# Substitutions in a minibinder against a Holdemania DUF3284 protein

A lone phenylalanine interrupts a run of charged residues on one strand of the target, a DUF3284 domain-containing protein from Holdemania.

Target sequence: MKHTFHLRAAKEEVFDYFIDVLLQDVLAYTGQTLSRSQLKEGFTYRKNLSSNPKKPRIATVRLTEYHYPEHYAVIYTRDDFRKRAVYDLSDEPQGCRFVMTQQQEKKLRDESGALLWTVTESAEREGKPSLMTRLRMRTVVRQLRKRPKTAVVL

Starting 69-residue minibinder: DVYMFLKYIVVFEEASIKRFFDPDIPSSPAAIEAEAEEEYEKLKKAADPDDEMLPEKEFVKGFMDFVTQ

Predicted starting complex, target first:
């Protein structure tokens, strides 16, 4: 799954927003208050993804790639399943380009019997939401581009 | 404002991750639509009535369906 957005904001502002979300998530699930300087590649925490308190579903969350303010990647892993979320930002004349990518993987045996992480759902599989969803998202992005309410004219 | 859009993305990314790892969460079209409508009403309640950056209700449904596949 891959989405591209054109935002009237600096890439640093968008990146900072998502990093603050990550820091709040760490606090909510671990009780640990982190500063941004403590985030580095390899940082890991555990998170309960279940809404049912009788059936906890604990996943490991790992910050695998971190390049401020253009790129970071997080992997959620539980058992033989993982989901990779990738966030990319680059400059544009009137703001930034934001690309959000998700990949789903399962650990499967190959012909030699080795366990390998295999992509099961990918943005590369047509890489498309439904036609109606894509048209609606493009409309929202166009409206965001027209609105100079963001404090970003750099 | 772009922060309303970013809040929207965060909510739907979280839902996508939870649905991937929890088969007990309903993924029927009706359940997705109900969750999307709930989130839209929260955004509407928090938004300035004159804010033209609020996503359309139909967009919320479509985006919710997309990120929870």
């Amino acid at each position: 799954m891959k989405h591209t957005f054109h935002l009237r904001a600096a890439k640093e502002e968008v990146f900072d927003y998502f990093i603050d979300v990550l820091l709040q998530d760490v606090l909510a699930y671990t009780g640990q208050t982190l500063s941004r300087s403590q985030l580095k590649e390899g940082f890991t925490y555990r998170k309960n993804l279940s809404s049912n308190p009788k059936k906890p579903r604990i996943a490991t969350v790992r910050l695998t790639e971190y390049h401020y303010p253009e790129h970071y990647a997080v992997i959620y892993t539980r058992d033989d399943f993982r989901k990779r979320a990738v966030y990319d930002l680059s400059d544009e004349p009137q703001g930034c380009r934001f690309v959000m990518t998700q990949q789903q993987e399962k650990k499967l045996r190959d012909e030699s019997g080795a366990l390998l992480w295999t992509v099961t759902e990918s943005a590369e599989r047509e890489g498309k939401p439904s036609l109606m969803t894509r048209l609606r998202m493009r409309t929202v992005v166009r409206q965001l581009r027209k609105r100079p309410k963001t404090a970003v004219v750099l | 404002d772009v922060y309303m859009f970013l809040k929207y993305i965060v909510v739907f990314e979280e839902a996508s991750i939870k649905r991937f790892f929890d088969p007990d969460i309903p993924s029927s079209p009706a359940a997705i639509e109900a969750e999307a409508e709930e989130e839209y009403e929260k955004l509407k309640k928090a938004a300035d009535p004159d804010d033209e950056m609020l996503p359309e209700k139909e967009f919320v449904k479509g985006f919710m369906d997309f990120v929870t596949q």

Every structure and outcome here is computed, and none has been tested experimentally. Each mutant is built on and compared with the parent sequence, the best design up to that point. Residues belong to the binder unless marked as the target's.

## p.Lys7Arg + p.Val10Ala + p.Lys18Arg

What is the verdict on these substitutions in helix 1?

Prediction: Beneficial, and all are carried forward. The starting design cannot be placed confidently on the target, but this mutant can. Arg18 lies against target Leu49 and hydrogen-bonds to target Tyr29 and the backbone of target Asn48 and Leu49. Its branched, donor-rich tip may suit this polar patch despite the like charge of target Lys47. Ala10 touches target Val21, and the Arg7 backbone bonds to target Tyr17. No single substitution can take the credit.

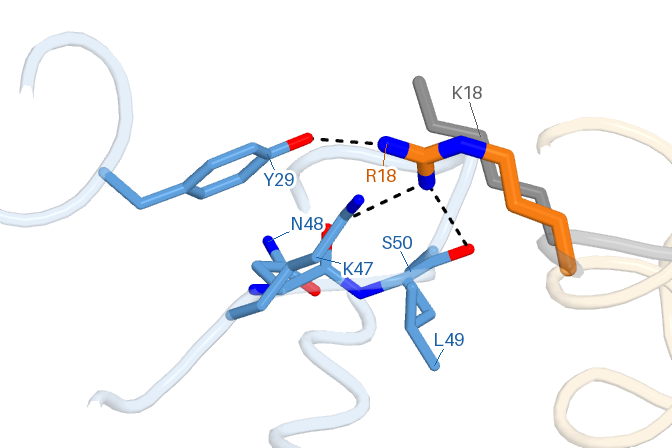
p.Lys18Arg, with the old side chain gray, the new one orange, and target residues including Tyr29, Lys47 and Leu49 blue. Each close-up shows one of several predicted models, with close polar atoms joined by dashes; only those that persist from model to model count as bonds in the text.

## p.Met64Ala + p.Asp65Glu

Will the target be bound less tightly after these helix 3 substitutions?

Prediction: No, it is expected to be bound far more tightly, and both are kept. Asp65 rests on target Thr133, whereas Glu65 meets target Ser130 and hydrogen-bonds to the backbone of target Leu131, perhaps through its longer reach. Position 64 makes no lasting contact either way. The binder also shifts: Phe12 gains target Met132, while Tyr3, Phe5 and Phe59 lose target Glu13, Leu144 and Val140, respectively. The benefit may therefore not be local.

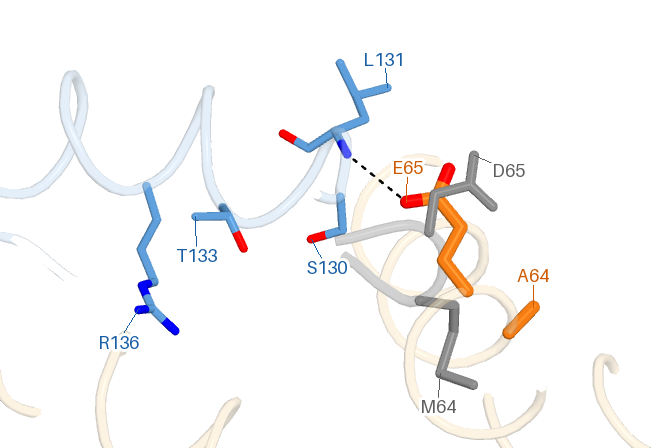
p.Met64Ala + p.Asp65Glu with target Ser130, Leu131 and Thr133.

## p.Glu14Gln + p.Phe20Trp

Should we expect this mutant to keep, gain or lose binding?

Prediction: Likely to lose binding, so the parent sequence stands. In helix 1, Gln14 reduces a salt bridge with target Lys47 to a hydrogen bond, though it removes a like charge near target Asp25. Trp20 retains target Phe81, Lys83 and Gln104 but loses target Arg82. Arg18 also loses its bonds to target Tyr29 and Leu49. Lost charge pairing or added bulk could be responsible.

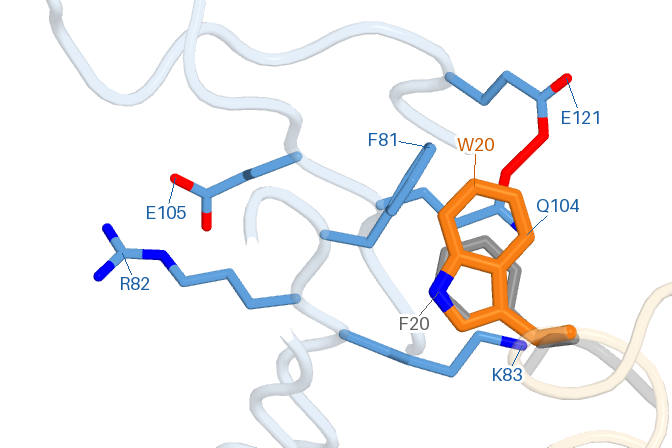
p.Phe20Trp with target Phe81, Arg82, Lys83 and Gln104.

## p.Asp1His + p.Arg18Phe

What is the verdict on this pair?

Prediction: Strongly detrimental, and neither is kept. No reliable binding mode emerges. Terminal Asp1 only grazes target Arg147 in the parent sequence, so suspicion falls on Phe18, whose ring cannot supply arginine's hydrogen bonds.

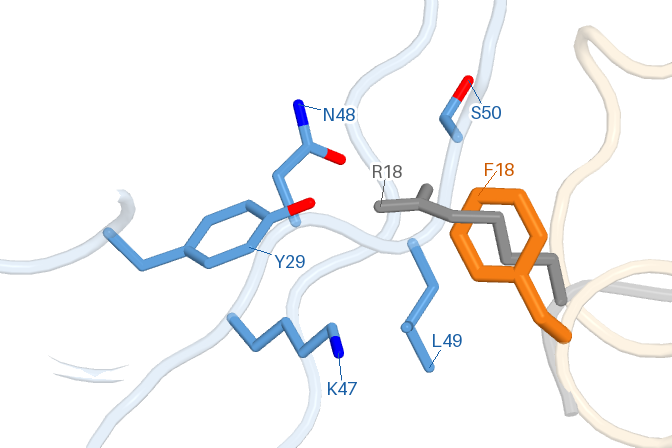
p.Arg18Phe laid onto the parent pose, with target Tyr29, Asn48 and Leu49.

## p.Phe21Tyr + p.Gly62Ile

Will this mutant hold the target less tightly?

Prediction: Yes, modelled binding weakens, and the mutant is dropped. Phe21, at the end of helix 1, nestles among target Leu49, Tyr76, Arg78, Phe81, Arg82 and Lys83. Tyr21 hydrogen-bonds to the backbone of target Tyr76 and Lys83 but gives up packing along target Phe81 to Lys83, possibly a poor trade. In helix 3, Ile62 loses glycine's faint contact with target Met132.

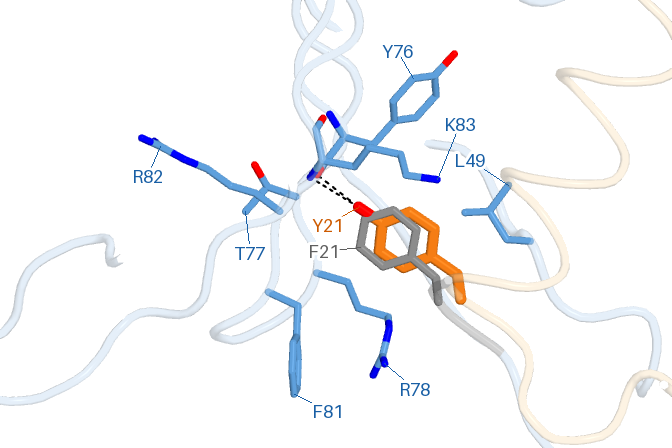
p.Phe21Tyr with target Leu49, Tyr76, Phe81 and Lys83.

## p.Tyr3Arg + p.Arg7Lys + p.Phe21Asp

Is binding expected to be kept, gained or lost with these helix 1 substitutions?

Prediction: A large loss is likely, and none is retained. The binder adopts a different pose. Asp21 forms salt bridges with target Arg57 and Arg78 but loses much of the ring's packing, suggesting that charge pairing cannot replace it. Arg3 only brushes target Tyr17, whereas Tyr3 rests on target Tyr17 and Arg147. Position 7 goes from grazing target Tyr17 to bonding with it through the backbone.

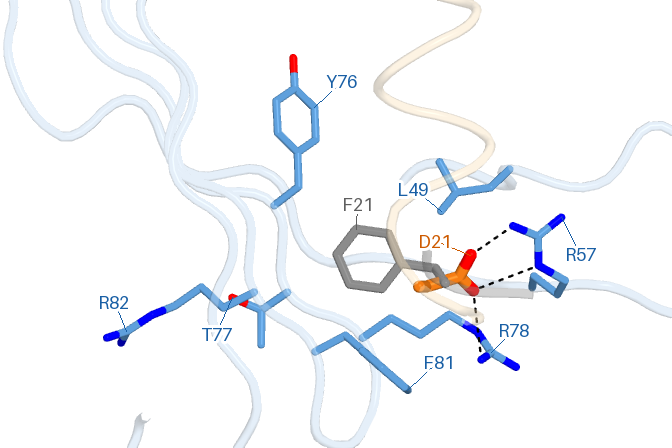
p.Phe21Asp with target Arg57, Arg78 and Phe81.

## p.Val2Tyr + p.Tyr8Met + p.Asp22Gln

How should this combination be judged?

Prediction: Detrimental, so it is set aside. In the loop after helix 1, Gln22 still touches target Arg57 and adds a hydrogen bond to the backbone of target Leu49, but a neutral amide cannot keep aspartate's salt bridge. Tyr2 loses valine's light contacts with target Ala9 and Gln143, and Met8 newly grazes target Arg136. Phe12, Ile17 and Pro23 also lose packing, so the cost may be shared.

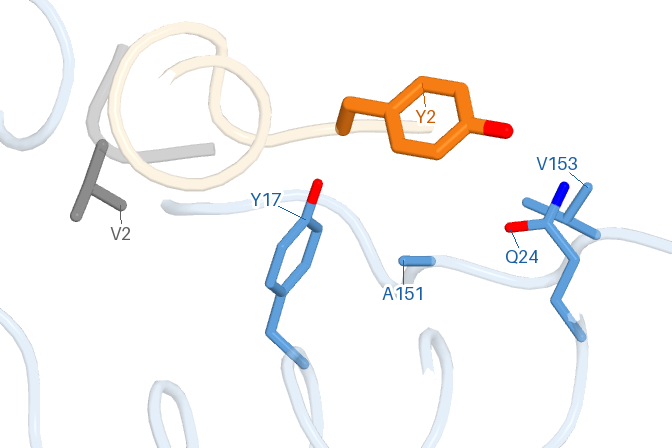
p.Val2Tyr, with the old binder laid onto the new pose, beside target Tyr17, Gln24, Ala151 and Val153.

## p.Asp22Gln + p.Phe59Val

Will these substitutions loosen the hold on the target?

Prediction: Yes, far weaker binding is expected, and both are discarded. The mutant has no dependable placement, and the charge that pairs with target Arg57 is again gone. Phe59 in helix 3 has no stable target contact in the parent sequence, so shrinking it may instead disturb the binder's own fold.

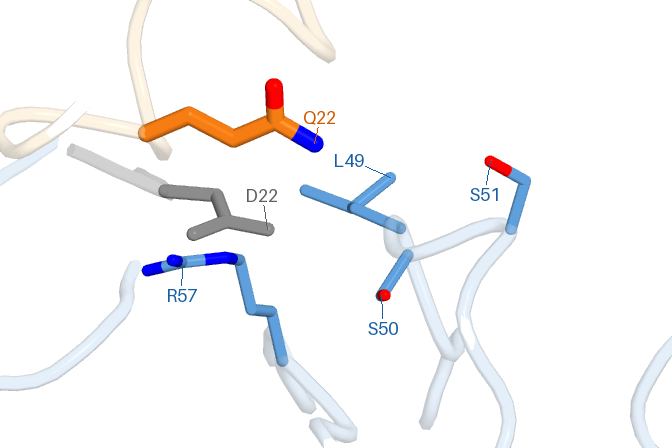
p.Asp22Gln with target Leu49, Ser50, Ser51 and Arg57.

## p.Phe20Met + p.Phe21Glu

Would you expect this mutant to keep, gain or lose binding?

Prediction: Likely to lose heavily, leaving the parent sequence in place. The complex cannot be modelled with confidence. Both rings that cover target Phe81 to Lys83 are removed, and a flexible methionine and charged glutamate probably cannot reproduce their broad nonpolar surface.

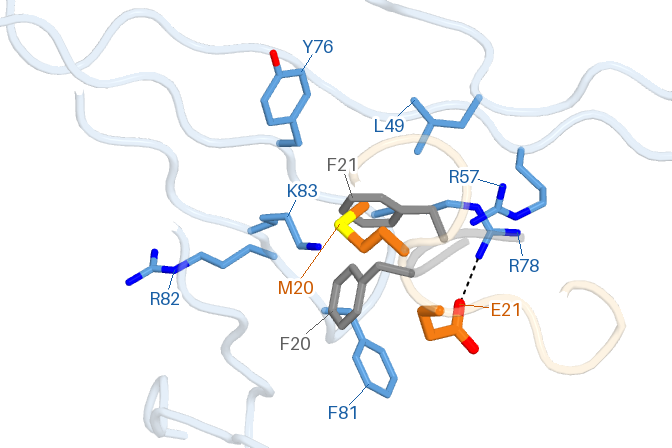
p.Phe20Met + p.Phe21Glu with target Tyr76, Phe81 and Lys83.

## p.Ile9Leu + p.Ser16Ala + p.Lys61Glu

What is the verdict on these substitutions in helices 1 and 3?

Prediction: Roughly neutral, and the parent sequence stays. Leu9 keeps target Phe5 and Met100 while exchanging target Phe18 for Phe98, a similar hydrophobic setting. Ala16 loses serine's hydrogen bond to target Lys83, and Glu61 sits more firmly on target Leu131 than lysine does. These effects may be small or may cancel.

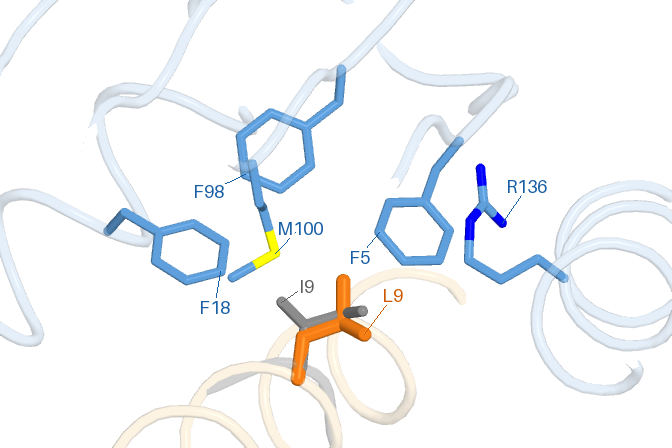
p.Ile9Leu with target Phe5, Phe18, Phe98 and Met100.

## p.Asp1Lys + p.Arg18His

Will the target be bound less tightly by this mutant?

Prediction: No, predicted binding is about equal, and the mutant is not adopted. His18 preserves the packing and backbone hydrogen bond at target Leu49. It loses the bonds to target Tyr29 and Asn48, but also the repulsion from target Lys47. Unlike phenylalanine, histidine can donate a hydrogen bond, which may explain the tolerance. Lys1 makes no persistent contact.

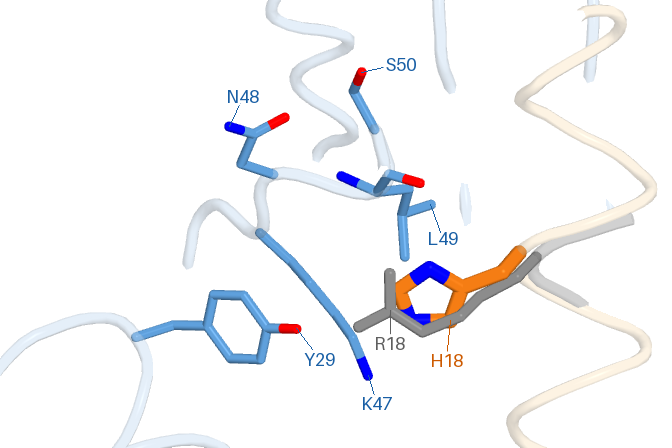
p.Arg18His with target Tyr29, Lys47 and Leu49.

## p.Phe20Arg + p.Phe21Trp

Is this pair expected to preserve, strengthen or weaken binding?

Prediction: Likely to weaken it greatly, so both phenylalanines stay. Trp21 reaches the same target residues as Phe21, but Arg20 keeps only target Phe81 and may be unwelcome beside the basic target Arg82 and Lys83. The binder shifts, with Asp22 and Phe63 gaining contacts while Phe12 and Ile17 lose some. Tryptophan's bulk could also contribute.

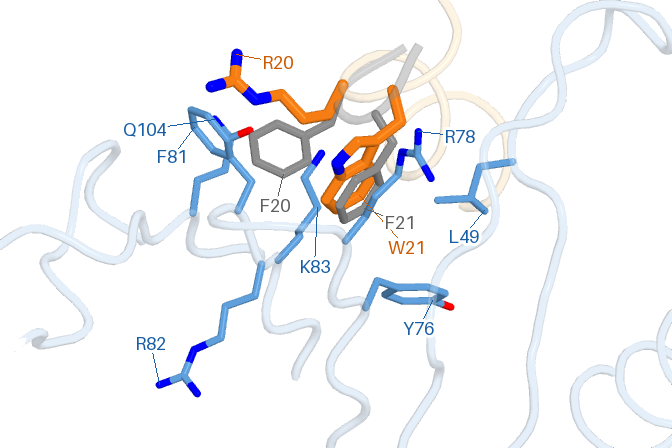
p.Phe20Arg + p.Phe21Trp with target Phe81, Arg82, Lys83 and Gln104.

## p.Tyr3Leu + p.Glu13Val

How should these helix 1 substitutions be judged?

Prediction: Beneficial, and both enter the parent sequence. Leu3 keeps target Tyr17 but loses target Arg147. Val13 keeps target Met100 but gives up glutamate's hydrogen bond and packing with target Tyr87, while Ile9 leaves target Met100. These losses do not explain the gain. One possibility is that valine avoids the cost of burying a charge beside methionine.

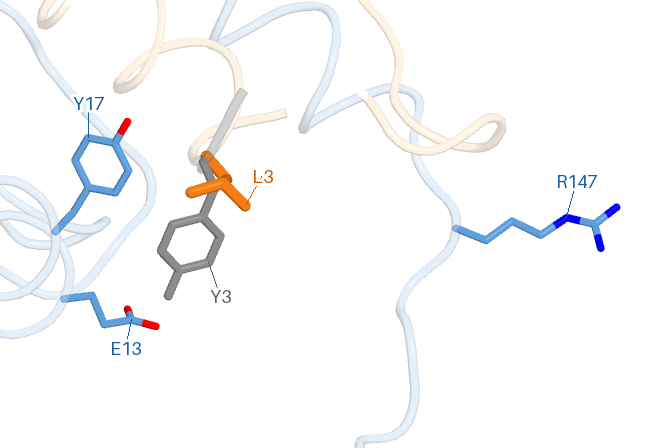
p.Tyr3Leu with target Glu13, Tyr17 and Arg147.

## p.Asp22Trp + p.Gln69Tyr

Will binding be weaker after these loop substitutions?

Prediction: Yes, it is computed to be far weaker, and neither is kept. No trustworthy pose remains. Tryptophan cannot replace the salt bridge to target Arg57, and Tyr69 may upset the terminal glutamine's fit against target Met1 and Lys128.

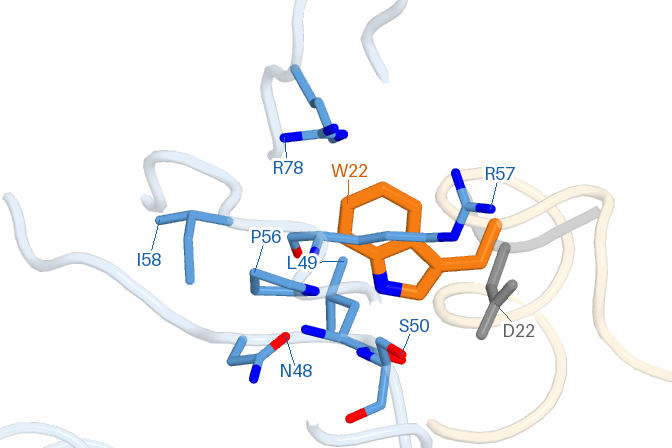
p.Asp22Trp laid onto the parent pose, with target Leu49, Arg57 and Arg78.

## p.Arg7Glu + p.Glu52Asp + p.Leu54Phe

Should this mutant keep, gain or lose binding?

Prediction: Likely to lose a great deal, so it is dropped. Glu7 replaces arginine's packing against target Tyr17 with a backbone hydrogen bond. In a loop, Asp52 loses faint contacts with target Arg142 and Lys146, while Phe54 newly brushes target Arg138. The binder moves, gaining contacts through Val2, Tyr8 and Phe12 but separating Glu65, Phe66 and Gln69 from target Ser130, His3 and Met1, respectively. Releasing this end may account for the decline.

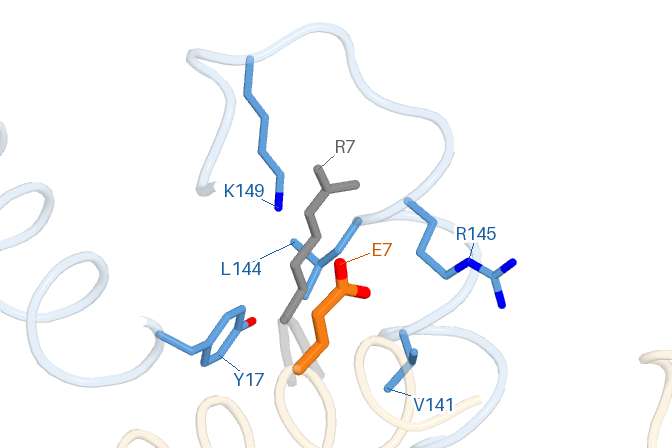
p.Arg7Glu with target Tyr17, Leu144 and Arg145.

## p.Asp1Asn + p.Ser16Ala + p.Met53Trp

What is the verdict on this mutant?

Prediction: Detrimental, and it is not carried forward. Ala16 lacks the hydroxyl that bonds to target Lys83 and Gln102, but it also appears in a neutral mutant, so its role is uncertain. Position 1 trades a glancing contact with target Gln143 for one with target Val152, and Trp53 newly grazes target Arg138. Val2 and Ile9 gain packing, while Lys61 approaches target Arg134, a possible repulsion.

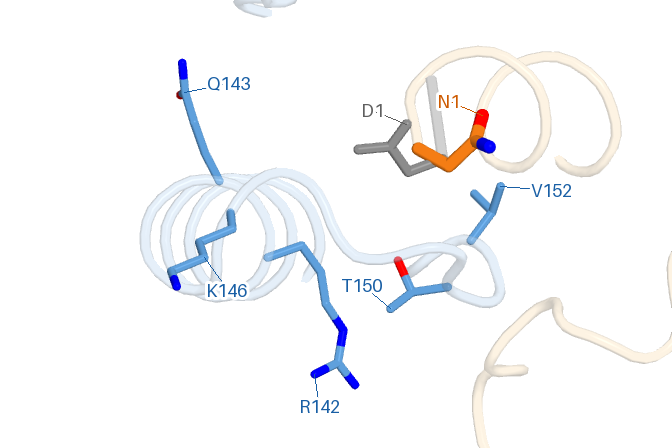
p.Asp1Asn with target Gln143, Lys146 and Val152.

## What the target wants from a binder

The best design combines p.Tyr3Leu + p.Lys7Arg + p.Val10Ala + p.Glu13Val + p.Lys18Arg + p.Met64Ala + p.Asp65Glu. It is predicted to be far better than the start, with a confidently modelled interface.

Final sequence: DVLMFLRYIAVFVEASIRRFFDPDIPSSPAAIEAEAEEEYEKLKKAADPDDEMLPEKEFVKGFAEFVTQ

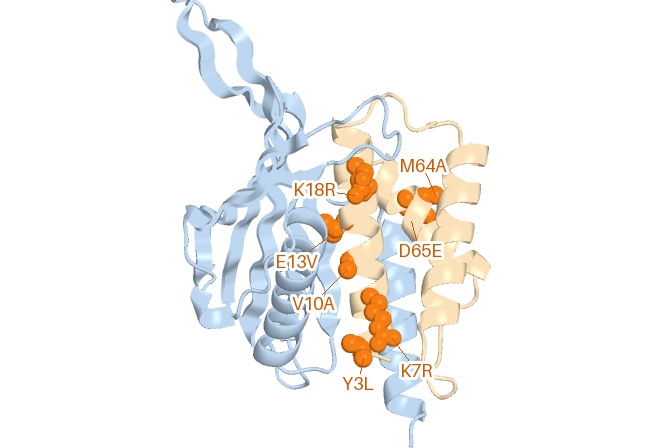
The whole final complex, with the target pale blue, the binder pale orange, and side chains that differ from the start as orange spheres.

The predictions favor a first helix with an aliphatic face: Leu3, Leu6, Ile9 and Val13 cover a patch that includes target Tyr17, Phe18 and Met100. They favor phenylalanine at both 20 and 21, against the target strand around Phe81.

Among polar positions, they favor an acid at 22 for target Arg57, supported by Asp24, and probably one at 14 for target Lys47. Position 18 suits arginine or histidine, bonded to the backbone of target Leu49. In helix 3, they favor Ala64 together with Glu65, which reaches target Ser130.

Because the substitutions come in groups, individual effects remain inferences. With that caution, the predictions argue against charged residues or larger rings at 20 and 21, removing the charge at 22, and phenylalanine at 18.